Scientist: The target is a bacterial DUF4911 domain-containing protein, possibly just one domain of it, and the binder is an antibody Fv.

Target sequence: MVPTEKTKKFLLNKEGIGFFKAILESYEDVGVFSVLDGKKGLIEVIYPGCFEKDLLAIIDDMGRYALVFKEVDGD

Starting binder: VH: QVQLQQSGTELMRPGASVKISCKAFGYTSEPQEINWMKQRPGQGLDWIGYIFLDIDIKTNNRKFKGKATLTVDRSSSTAYMELSSLTSEDSAVYYCARLAFEDLYFDYWGQGTLVTVSA VL: DIVLTQSPTYLAVSLGQRATISCRASESVIKYFNDYLHWYQQKPGQPPKLLIYRASNLASGIPARFSGSGSRTDFTLTINPVETDDVATYYCQQSARDPITFGSGTKLEIK

In silico complex, binder last:
């Protein structure tokens, strides 16, 4: 089965957007993100559902570089 | 410096709806995430959900879906929470509070709004 | 949901002595290499006031007699020495995972 593409929105330290972009791009298959509001640090990550664990582990690991993420959901 | 001012005490009858407000004062460059909490007499706090004053995002605790509706007036920097189909279980003090980004604690709180629903 | 269990529910301490309040989380509150566990003080008719953030960091304007310790699932708030102004209810709160949850509270009294 082809994995379903999923999205998640996060707030992060706006100063860390460039660094996170570089890190995520080094994992070619995990996902991509777009900046929805750079002033507020709002991004959207688009990824294959089967890579969700890997994506979240990468995000968590960013804490060692002083990046903080808050997942935000539009209900 | 941020301040949150809530609307006053509400005395309500069962089955009615009530809308309480939380007006934010003060400039900040951070995202303005306003959270709502319920506290019944002598009890702890239940998180209802959040809404941003400056980004089109909101979320409700599943526990409060169908009970609480969160809205915002961006021009006046005012968040609203509407409670529907009131029962005595809805009698509580309701707080709005801002979540500080990065540390994720509530740094500014409204003074609270008492809602009393007659039994 | 992450359940925060506080103990004791009621705590009576003599002036000048040490008060110790426990908070246990049903799941780890570590995210991004930080414990997202916070402590608040609440007096009647007032909103909660932040004391300690991220387990052990003293909030601005809070006296040094308040301290926090612990990690992952087990946390402690310590008040030493206890003063009359400390009569209040204390809550822990986690923001590691939605829904945000609060502990059941510990009411501190002077005996």
């Amino acid at each position: 089965m082809v994995p379903t593409e999923k999205t998640k929105k996060f707030l992060l330290n706006k100063e860390g957007i460039g660094f996170f972009k570089a890190i995520l791009e080094s994992y070619e298959d995990v996902g991509v993100f777009s900046v929805l509001d750079g002033k507020k640090g709002l991004i959207e990550v688009i990824y294959p559902g089967c890579f969700e664990k890997d994506l979240l582990a990468i995000i968590d690991d960013m804490g060692r570089y002083a990046l903080v993420f808050k997942e935000v959901d539009g209900d | 410096q941020v301040q949150l001012q809530q609307s006053g005490t509400e005395l309500m009858r069962p089955g009615a709806s009530v809308k309480i407000s939380c007006k934010a004062f003060g400039y900040t460059s951070e995202p303005q995430e306003i959270n709502w909490m319920k506290q019944r007499p002598g009890q702890g706090l239940d998180w209802i959900g959040y809404i941003f004053l400056d980004i089109d995002i909101k979320t409700n605790n599943r526990k409060f879906k169908g009970k609480a509706t969160l809205t915002v007036d961006r021009s006046s920097s005012t968040a609203y929470m509407e409670l529907s189909s009131l029962t005595s279980e809805d009698s509580a003090v309701y707080y709005c509070a801002r979540l500080a980004f990065e540390d994720l604690y509530f740094d500014y709180w409204g003074q609270g709004t008492l809602v009393t629903v007659s039994a | 949901d992450i359940v925060l269990t506080q103990s004791p529910t009621y705590l009576a301490v003599s002036l000048g002595q040490r008060a110790t309040i426990s908070c246990r989380a049903s799941e780890s509150v570590i995210k991004y290499f930080n414990d997202y566990l916070h402590w608040y003080q609440q007096k009647p008719g007032q909103p909660p006031k932040l004391l300690i953030y991220r387990a052990s960091n003293l909030a601005s304007g809070i006296p040094a007699r308040f301290s926090g310790s612990g990690s992952r699932t087990d946390f402690t708030l310590t008040i030493n020495p206890v003063e009359t102004d400390d009569v209040a209810t204390y809550y822990c709160q986690q923001s590691a995972r939605d829904p945000i949850t609060f502990g059941s509270g510990t009411k501190l009294e002077i005996k």

Which site does the antibody cover?

Colleague: With residues numbered sequentially along each chain, not by an antibody scheme, the heavy chain covers target strand residues Leu11, Leu42 and Lys70 and loop residues including Asn13, Lys40 and Val72. The light chain meets the target helix from Ile59 to Arg64, plus Val68 and Phe69. All structures and binding effects here come from computational prediction, not laboratory measurement.

Scientist: Is binding impaired by heavy E33D?

Colleague: Yes, it is predicted to be impaired. Heavy Glu33, in CDR-H1, forms a salt bridge with target Lys70. Aspartate keeps the charge but makes no stable contact, probably because it is too short. Heavy Leu99 also loses Lys70, and new salt bridges, from light Asp98 to target Lys70 and heavy Glu30 to target Lys40, do not compensate.

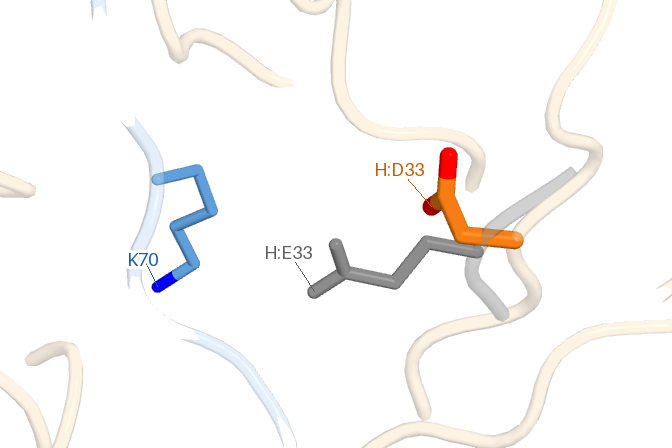
Heavy E33D beside target Lys70, with the old side chain gray, the new one orange and the target blue. The close-ups each come from a single predicted structure, whose polar contacts are dashed; the text follows the consensus of the predictions, so the two can differ.

Scientist: Predict the consequence of heavy F52L for target engagement.

Colleague: Probably weaker engagement. Heavy Phe52, in CDR-H2, rests against target Leu11 and Val72, whereas the leucine candidate cannot be placed reliably. Hydrophobic character alone seems insufficient here. The starting design remains the parent, the best so far and the basis for each new candidate.

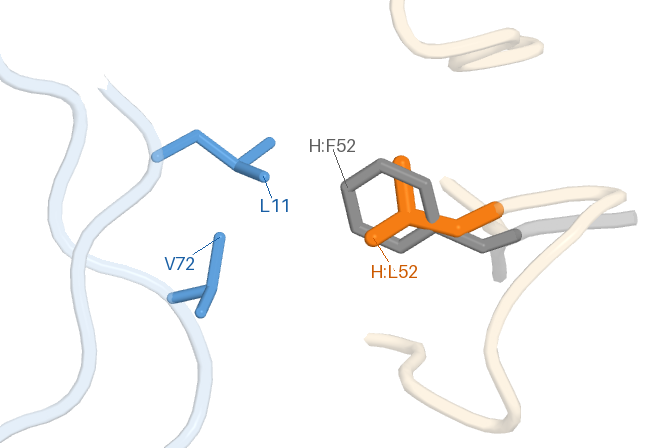
Heavy F52L with target Leu11 and Val72.

Scientist: If light Y36F were made, would binding suffer?

Colleague: No, predicted binding would actually improve. Light Tyr36, in CDR-L1, only grazes target Val68, while phenylalanine packs against it. Removing the hydroxyl plausibly suits that nonpolar neighbor. Heavy Glu102 also gains packing with target Asn13. This candidate becomes the parent.

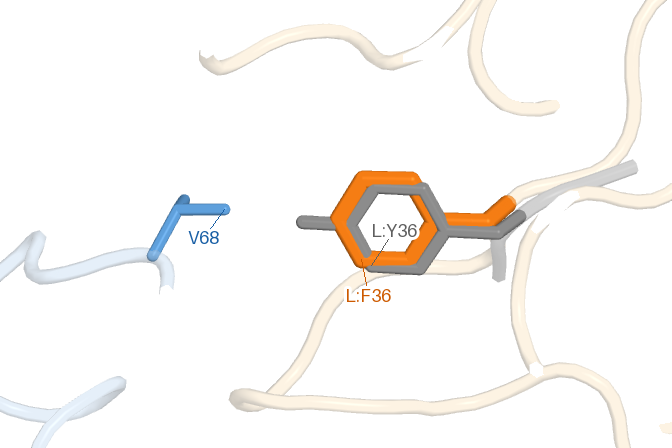
Light Y36F with target Val68.

Scientist: Does heavy F52M improve complementarity at the interface?

Colleague: No, modelled binding worsens sharply. Where the ring spans target Leu11 and Val72, methionine merely brushes Leu11, and heavy Pro31 loses Leu11 too. Heavy Tyr50 and Ile55 gain contacts with target Lys70 and Leu42, respectively, without rescuing it. Taken with the leucine result, this suggests a need for a flat, rigid ring.

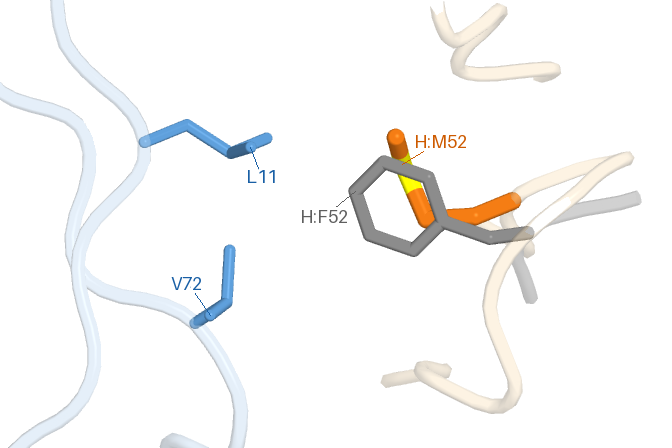
Heavy F52M with target Leu11 and Val72.

Scientist: Is binding impaired by heavy F101S?

Colleague: Yes, severely, in the prediction. Heavy Phe101, in CDR-H3, covers target Leu11 and Leu12. Serine gives up both and only skims target Val68, presumably leaving that hydrophobic patch poorly covered.

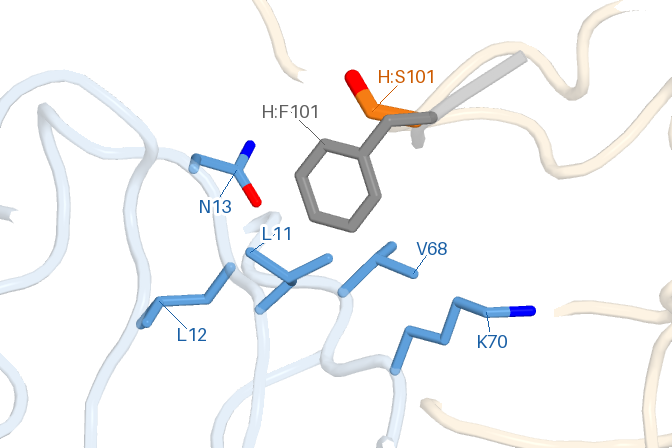
Heavy F101S with target Leu11, Leu12, Asn13, Val68 and Lys70.

Scientist: What do you predict for target engagement with light F33N?

Colleague: Probably weaker engagement. Light Phe33, in CDR-L1, lies along the target helix at Asp61, Gly63 and Arg64, and asparagine retains only Gly63. Light Tyr32 also loses target Val68, and heavy Ile55 loses target Lys40. A broad ring likely covers the surface around a glycine better than a small amide does.

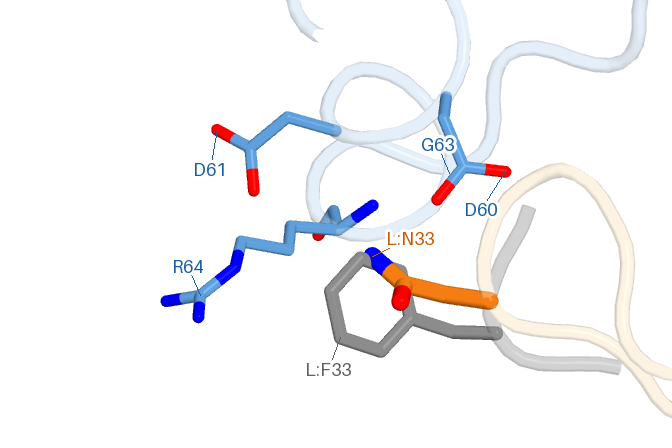
Light F33N with target Asp60, Asp61, Gly63 and Arg64.

Scientist: If heavy L99N were made, would binding suffer?

Colleague: Yes, it is expected to suffer greatly. Heavy Leu99, in CDR-H3, leans on target Lys70, and with asparagine no dependable arrangement emerges. Lysine has a long hydrocarbon stem beneath its charge, which may favor a nonpolar partner.

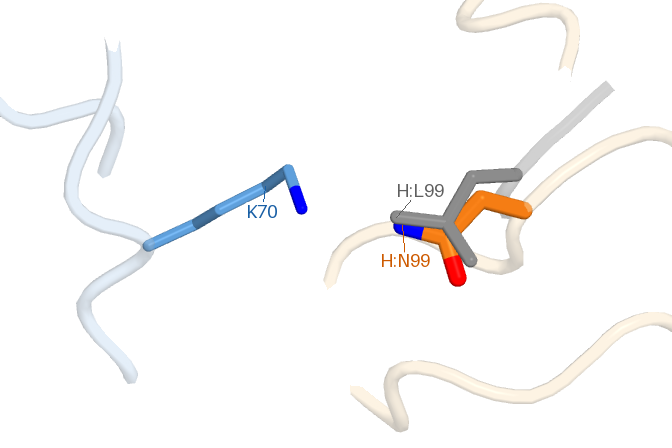
Heavy L99N with target Lys70.

Scientist: Does heavy F101Y improve complementarity?

Colleague: No, computed binding worsens. Tyrosine preserves the ring's packing against target Leu11 and Leu12 and adds hydrogen bonds to the backbone from Leu11 to Asn13. Heavy Thr59 also bonds to the backbone of target Asp73. These contacts do not explain the decline, though stripping water from a hydroxyl can cost more than its new bonds repay.

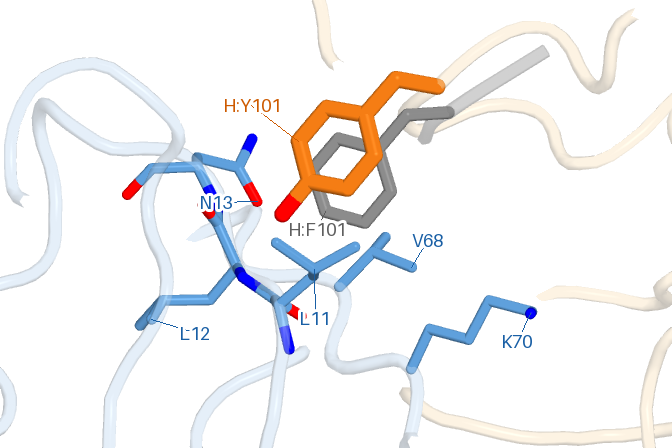
Heavy F101Y with target Leu11, Leu12, Asn13, Val68 and Lys70.

Scientist: Is binding impaired by heavy Y50V?

Colleague: Yes, the predicted impairment is large. In the parent, heavy Tyr50 of CDR-H2 only lightly touches the target stretch from Lys70 to Gly74, yet valine leaves the binding geometry uncertain. Such faint contacts hardly account for the loss; tyrosine may help shape the surrounding antibody surface.

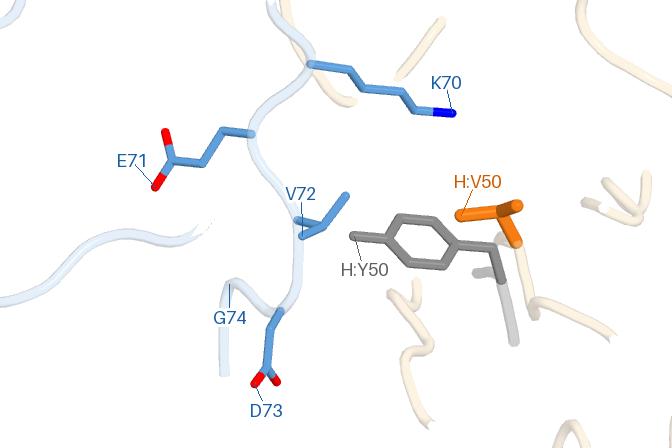
Heavy Y50V with the target stretch from Lys70 to Gly74.

Scientist: Predict the consequence of heavy D54S.

Colleague: Much weaker engagement is expected. Heavy Asp54, in CDR-H2, sits against target Lys40 and forms a salt bridge with it. Neutral serine cannot supply that charge pairing, which may be why this candidate has no convincing placement.

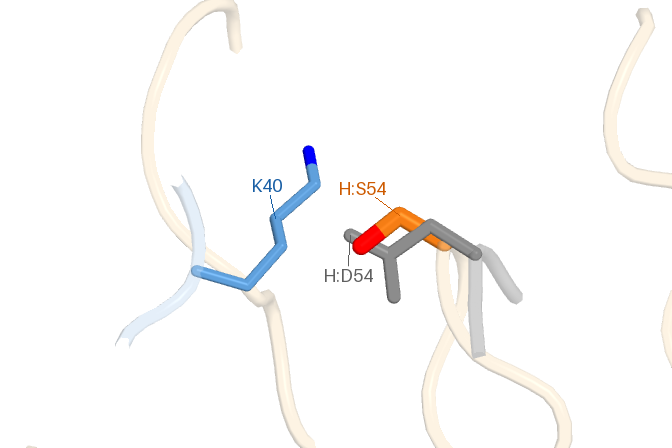
Heavy D54S with target Lys40.

Scientist: If heavy L104Y were made, would binding suffer?

Colleague: Yes, modelled binding would suffer. Heavy Leu104, in CDR-H3, scarcely reaches target Lys70. Tyrosine packs against target Val68 and Lys70 and hydrogen-bonds to the backbone of Phe69 and Lys70. Heavy Tyr50 and Ile55 also pick up target Lys70 and Leu11, respectively. The added contacts leave the loss unexplained, so a busier interface need not be a better one.

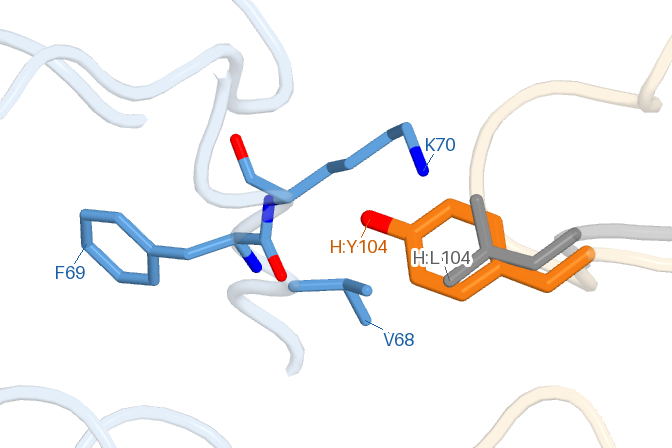
Heavy L104Y with target Val68, Phe69 and Lys70.

Scientist: Does heavy P31A improve the fit to the target?

Colleague: No, predicted binding is about the same. At this CDR-H1 position, alanine touches target Leu11 and Lys40 as proline does, and heavy Thr59 gains a bond to the backbone of target Asp73. A small nonpolar side chain appears sufficient, but the replacement is not carried forward.

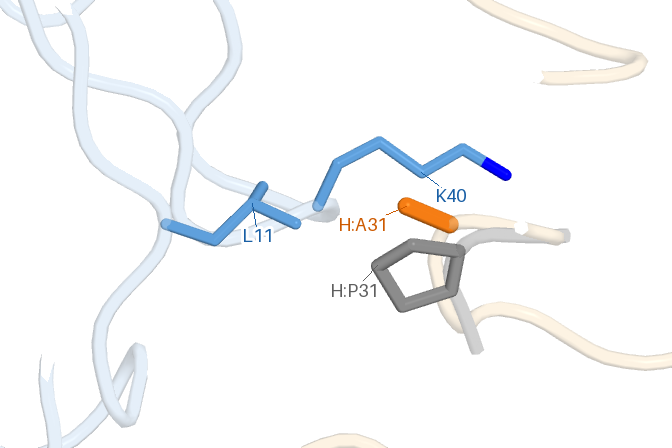
Heavy P31A with target Leu11 and Lys40.

Scientist: Is binding impaired by heavy I55R?

Colleague: Yes, it is computed to be badly impaired. Heavy Ile55, in CDR-H2, nestles against target Lys40, while the arginine candidate yields no trustworthy complex. A long, positive side chain beside that lysine could bring both crowding and repulsion.

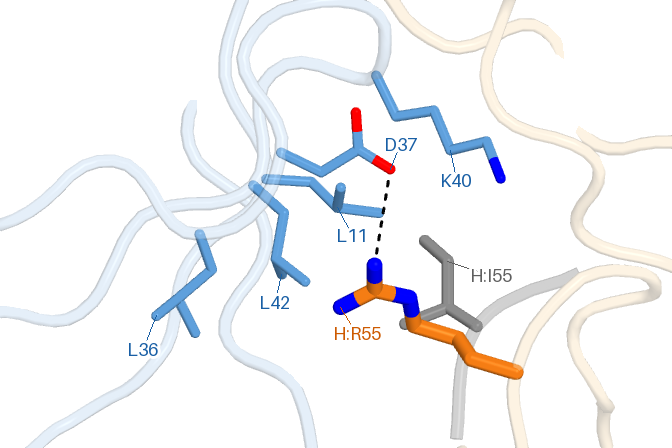
Heavy I55R with target Leu11, Leu36, Asp37, Lys40 and Leu42.

Scientist: What is the predicted consequence of heavy Y50F?

Colleague: Probably far weaker engagement. Tyrosine's glancing contacts with target Lys70 through Gly74 give way to an uncertain placement, even with the ring retained. Both valine and phenylalanine lack the hydroxyl, so that group may matter. Heavy Tyr50 does hydrogen-bond to the backbone of target Asp73 in the starting design, though that bond is not evident in the parent.

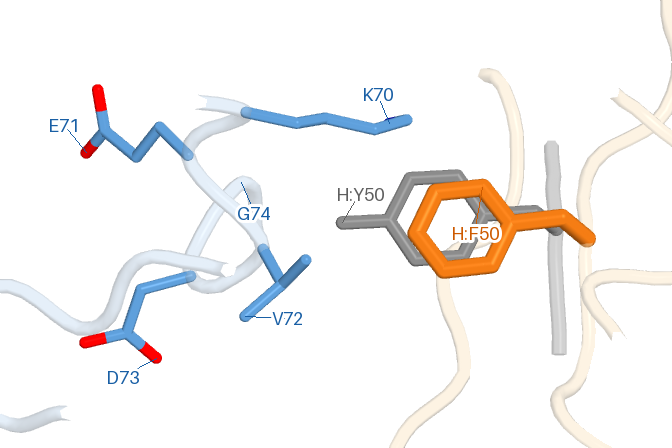
Heavy Y50F with the target stretch from Lys70 to Gly74.

Scientist: If heavy D54E were made, would binding suffer?

Colleague: Yes, predicted binding would fall steeply. Glutamate keeps the negative charge but loses aspartate's salt bridge and hardly meets target Lys40. Alongside the serine result, this implies that the position needs both the charge and the shorter reach.

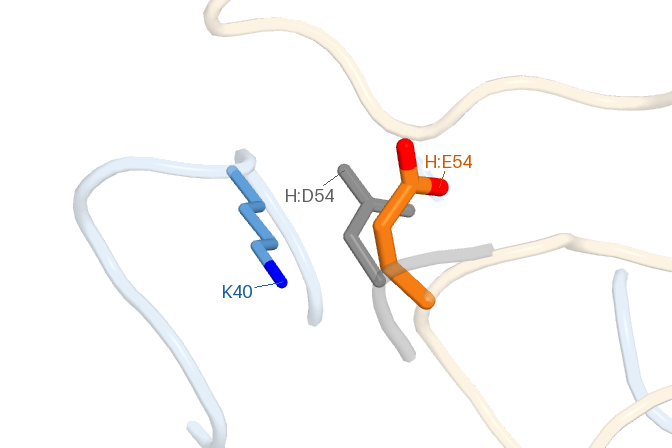
Heavy D54E with target Lys40.

Scientist: Does heavy E102G improve complementarity?

Colleague: No, binding is expected to worsen. Heavy Glu102, in CDR-H3, packs against and hydrogen-bonds to target Asn13, although it lies near the like charge of target Glu15. Glycine loses those interactions and just grazes target Val68, while heavy Phe101 picks up Asn13. The lost bond and extra loop flexibility may outweigh any relief from repulsion.

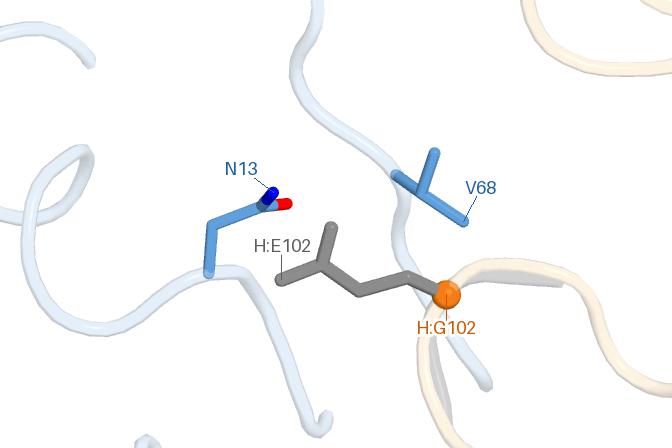
Heavy E102G with target Asn13 and Val68.

Scientist: Is binding impaired by light Y32F?

Colleague: No, it is essentially preserved in the prediction. Light Tyr32, in CDR-L1, packs against target Ile59, Asp60, Val68 and Phe69, and its own backbone bonds to Asp60. Phenylalanine keeps all that but drops a hydrogen bond to the Phe69 backbone, while heavy Thr59 gains one to the backbone of target Asp73. The hydroxyl seems to bring little net benefit. The parent stays as it is.

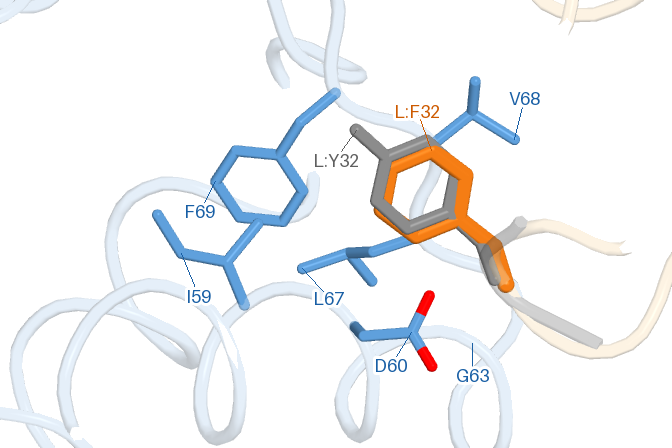
Light Y32F with target Ile59, Asp60, Val68 and Phe69.

Scientist: Predict the consequence of light Y32Q for target engagement.

Colleague: Probably stronger engagement. Where tyrosine's side chain bonds to the target backbone at Phe69, glutamine does so at Ile59, Leu67 and Phe69. It keeps its own backbone bond to target Asp60 and packs against Asp60, Gly63, Val68 and Phe69. Its flexible amide, both donor and acceptor, likely matches these backbone groups better. Heavy Phe101 also gains target Val68, and light Lys31 bonds to the backbone of target Phe69. This replacement is carried forward.

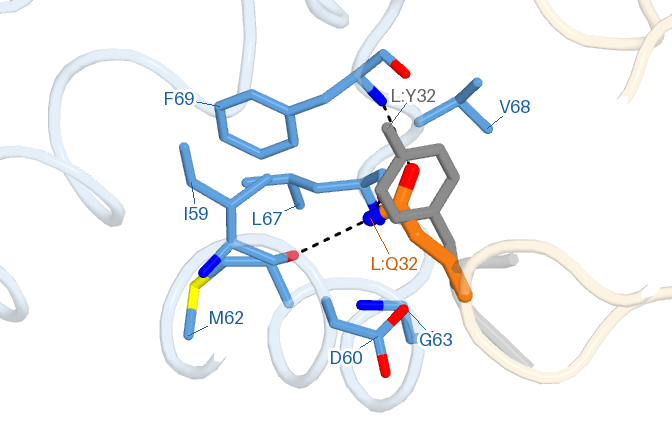
Light Y32Q with target Ile59, Asp60, Gly63, Leu67, Val68 and Phe69.

Scientist: Which design is best overall?

Colleague: The one combining light Y36F and light Y32Q with the original heavy chain. It is predicted to bind far better than the starting design, with moderate confidence in the modelled interface.

Final binder: VH: QVQLQQSGTELMRPGASVKISCKAFGYTSEPQEINWMKQRPGQGLDWIGYIFLDIDIKTNNRKFKGKATLTVDRSSSTAYMELSSLTSEDSAVYYCARLAFEDLYFDYWGQGTLVTVSA VL: DIVLTQSPTYLAVSLGQRATISCRASESVIKQFNDFLHWYQQKPGQPPKLLIYRASNLASGIPARFSGSGSRTDFTLTINPVETDDVATYYCQQSARDPITFGSGTKLEIK

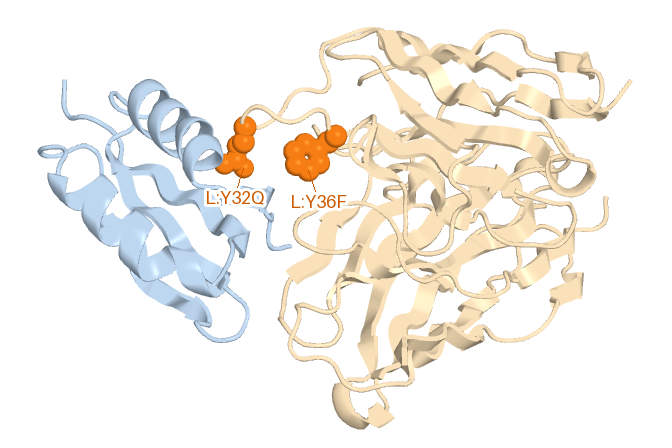
The whole final complex, with the target pale blue, the binder pale orange and the side chains that differ from the start as orange spheres.

Scientist: What does this target want from a binder?

Colleague: The predictions favor phenylalanine at heavy 52 and 101, covering the hydrophobic surface around target Leu11. Target Lys40 and Lys70 each prefer an acid of a particular length with a nonpolar neighbor: heavy Asp54 and Ile55 for Lys40, heavy Glu33 and Leu99 for Lys70. Heavy Glu102 is favored opposite target Asn13, and heavy Tyr50 is worth keeping despite its faint contacts. Heavy 31 accepts proline or alanine.

On the light chain, they favor glutamine at 32 to bond with the target backbone and phenylalanine at 33 against the helix. Phenylalanine is also preferred at light 36, although its packing with target Val68 is not prominent in the final complex.

They disfavor trading the heavy-chain rings or light Phe33 for nonaromatic side chains, swapping aspartate and glutamate at the salt bridges, and making the lysines' nonpolar partners polar or positive. Tyrosine at heavy 101 or 104 is also disfavored, even though it adds hydrogen bonds.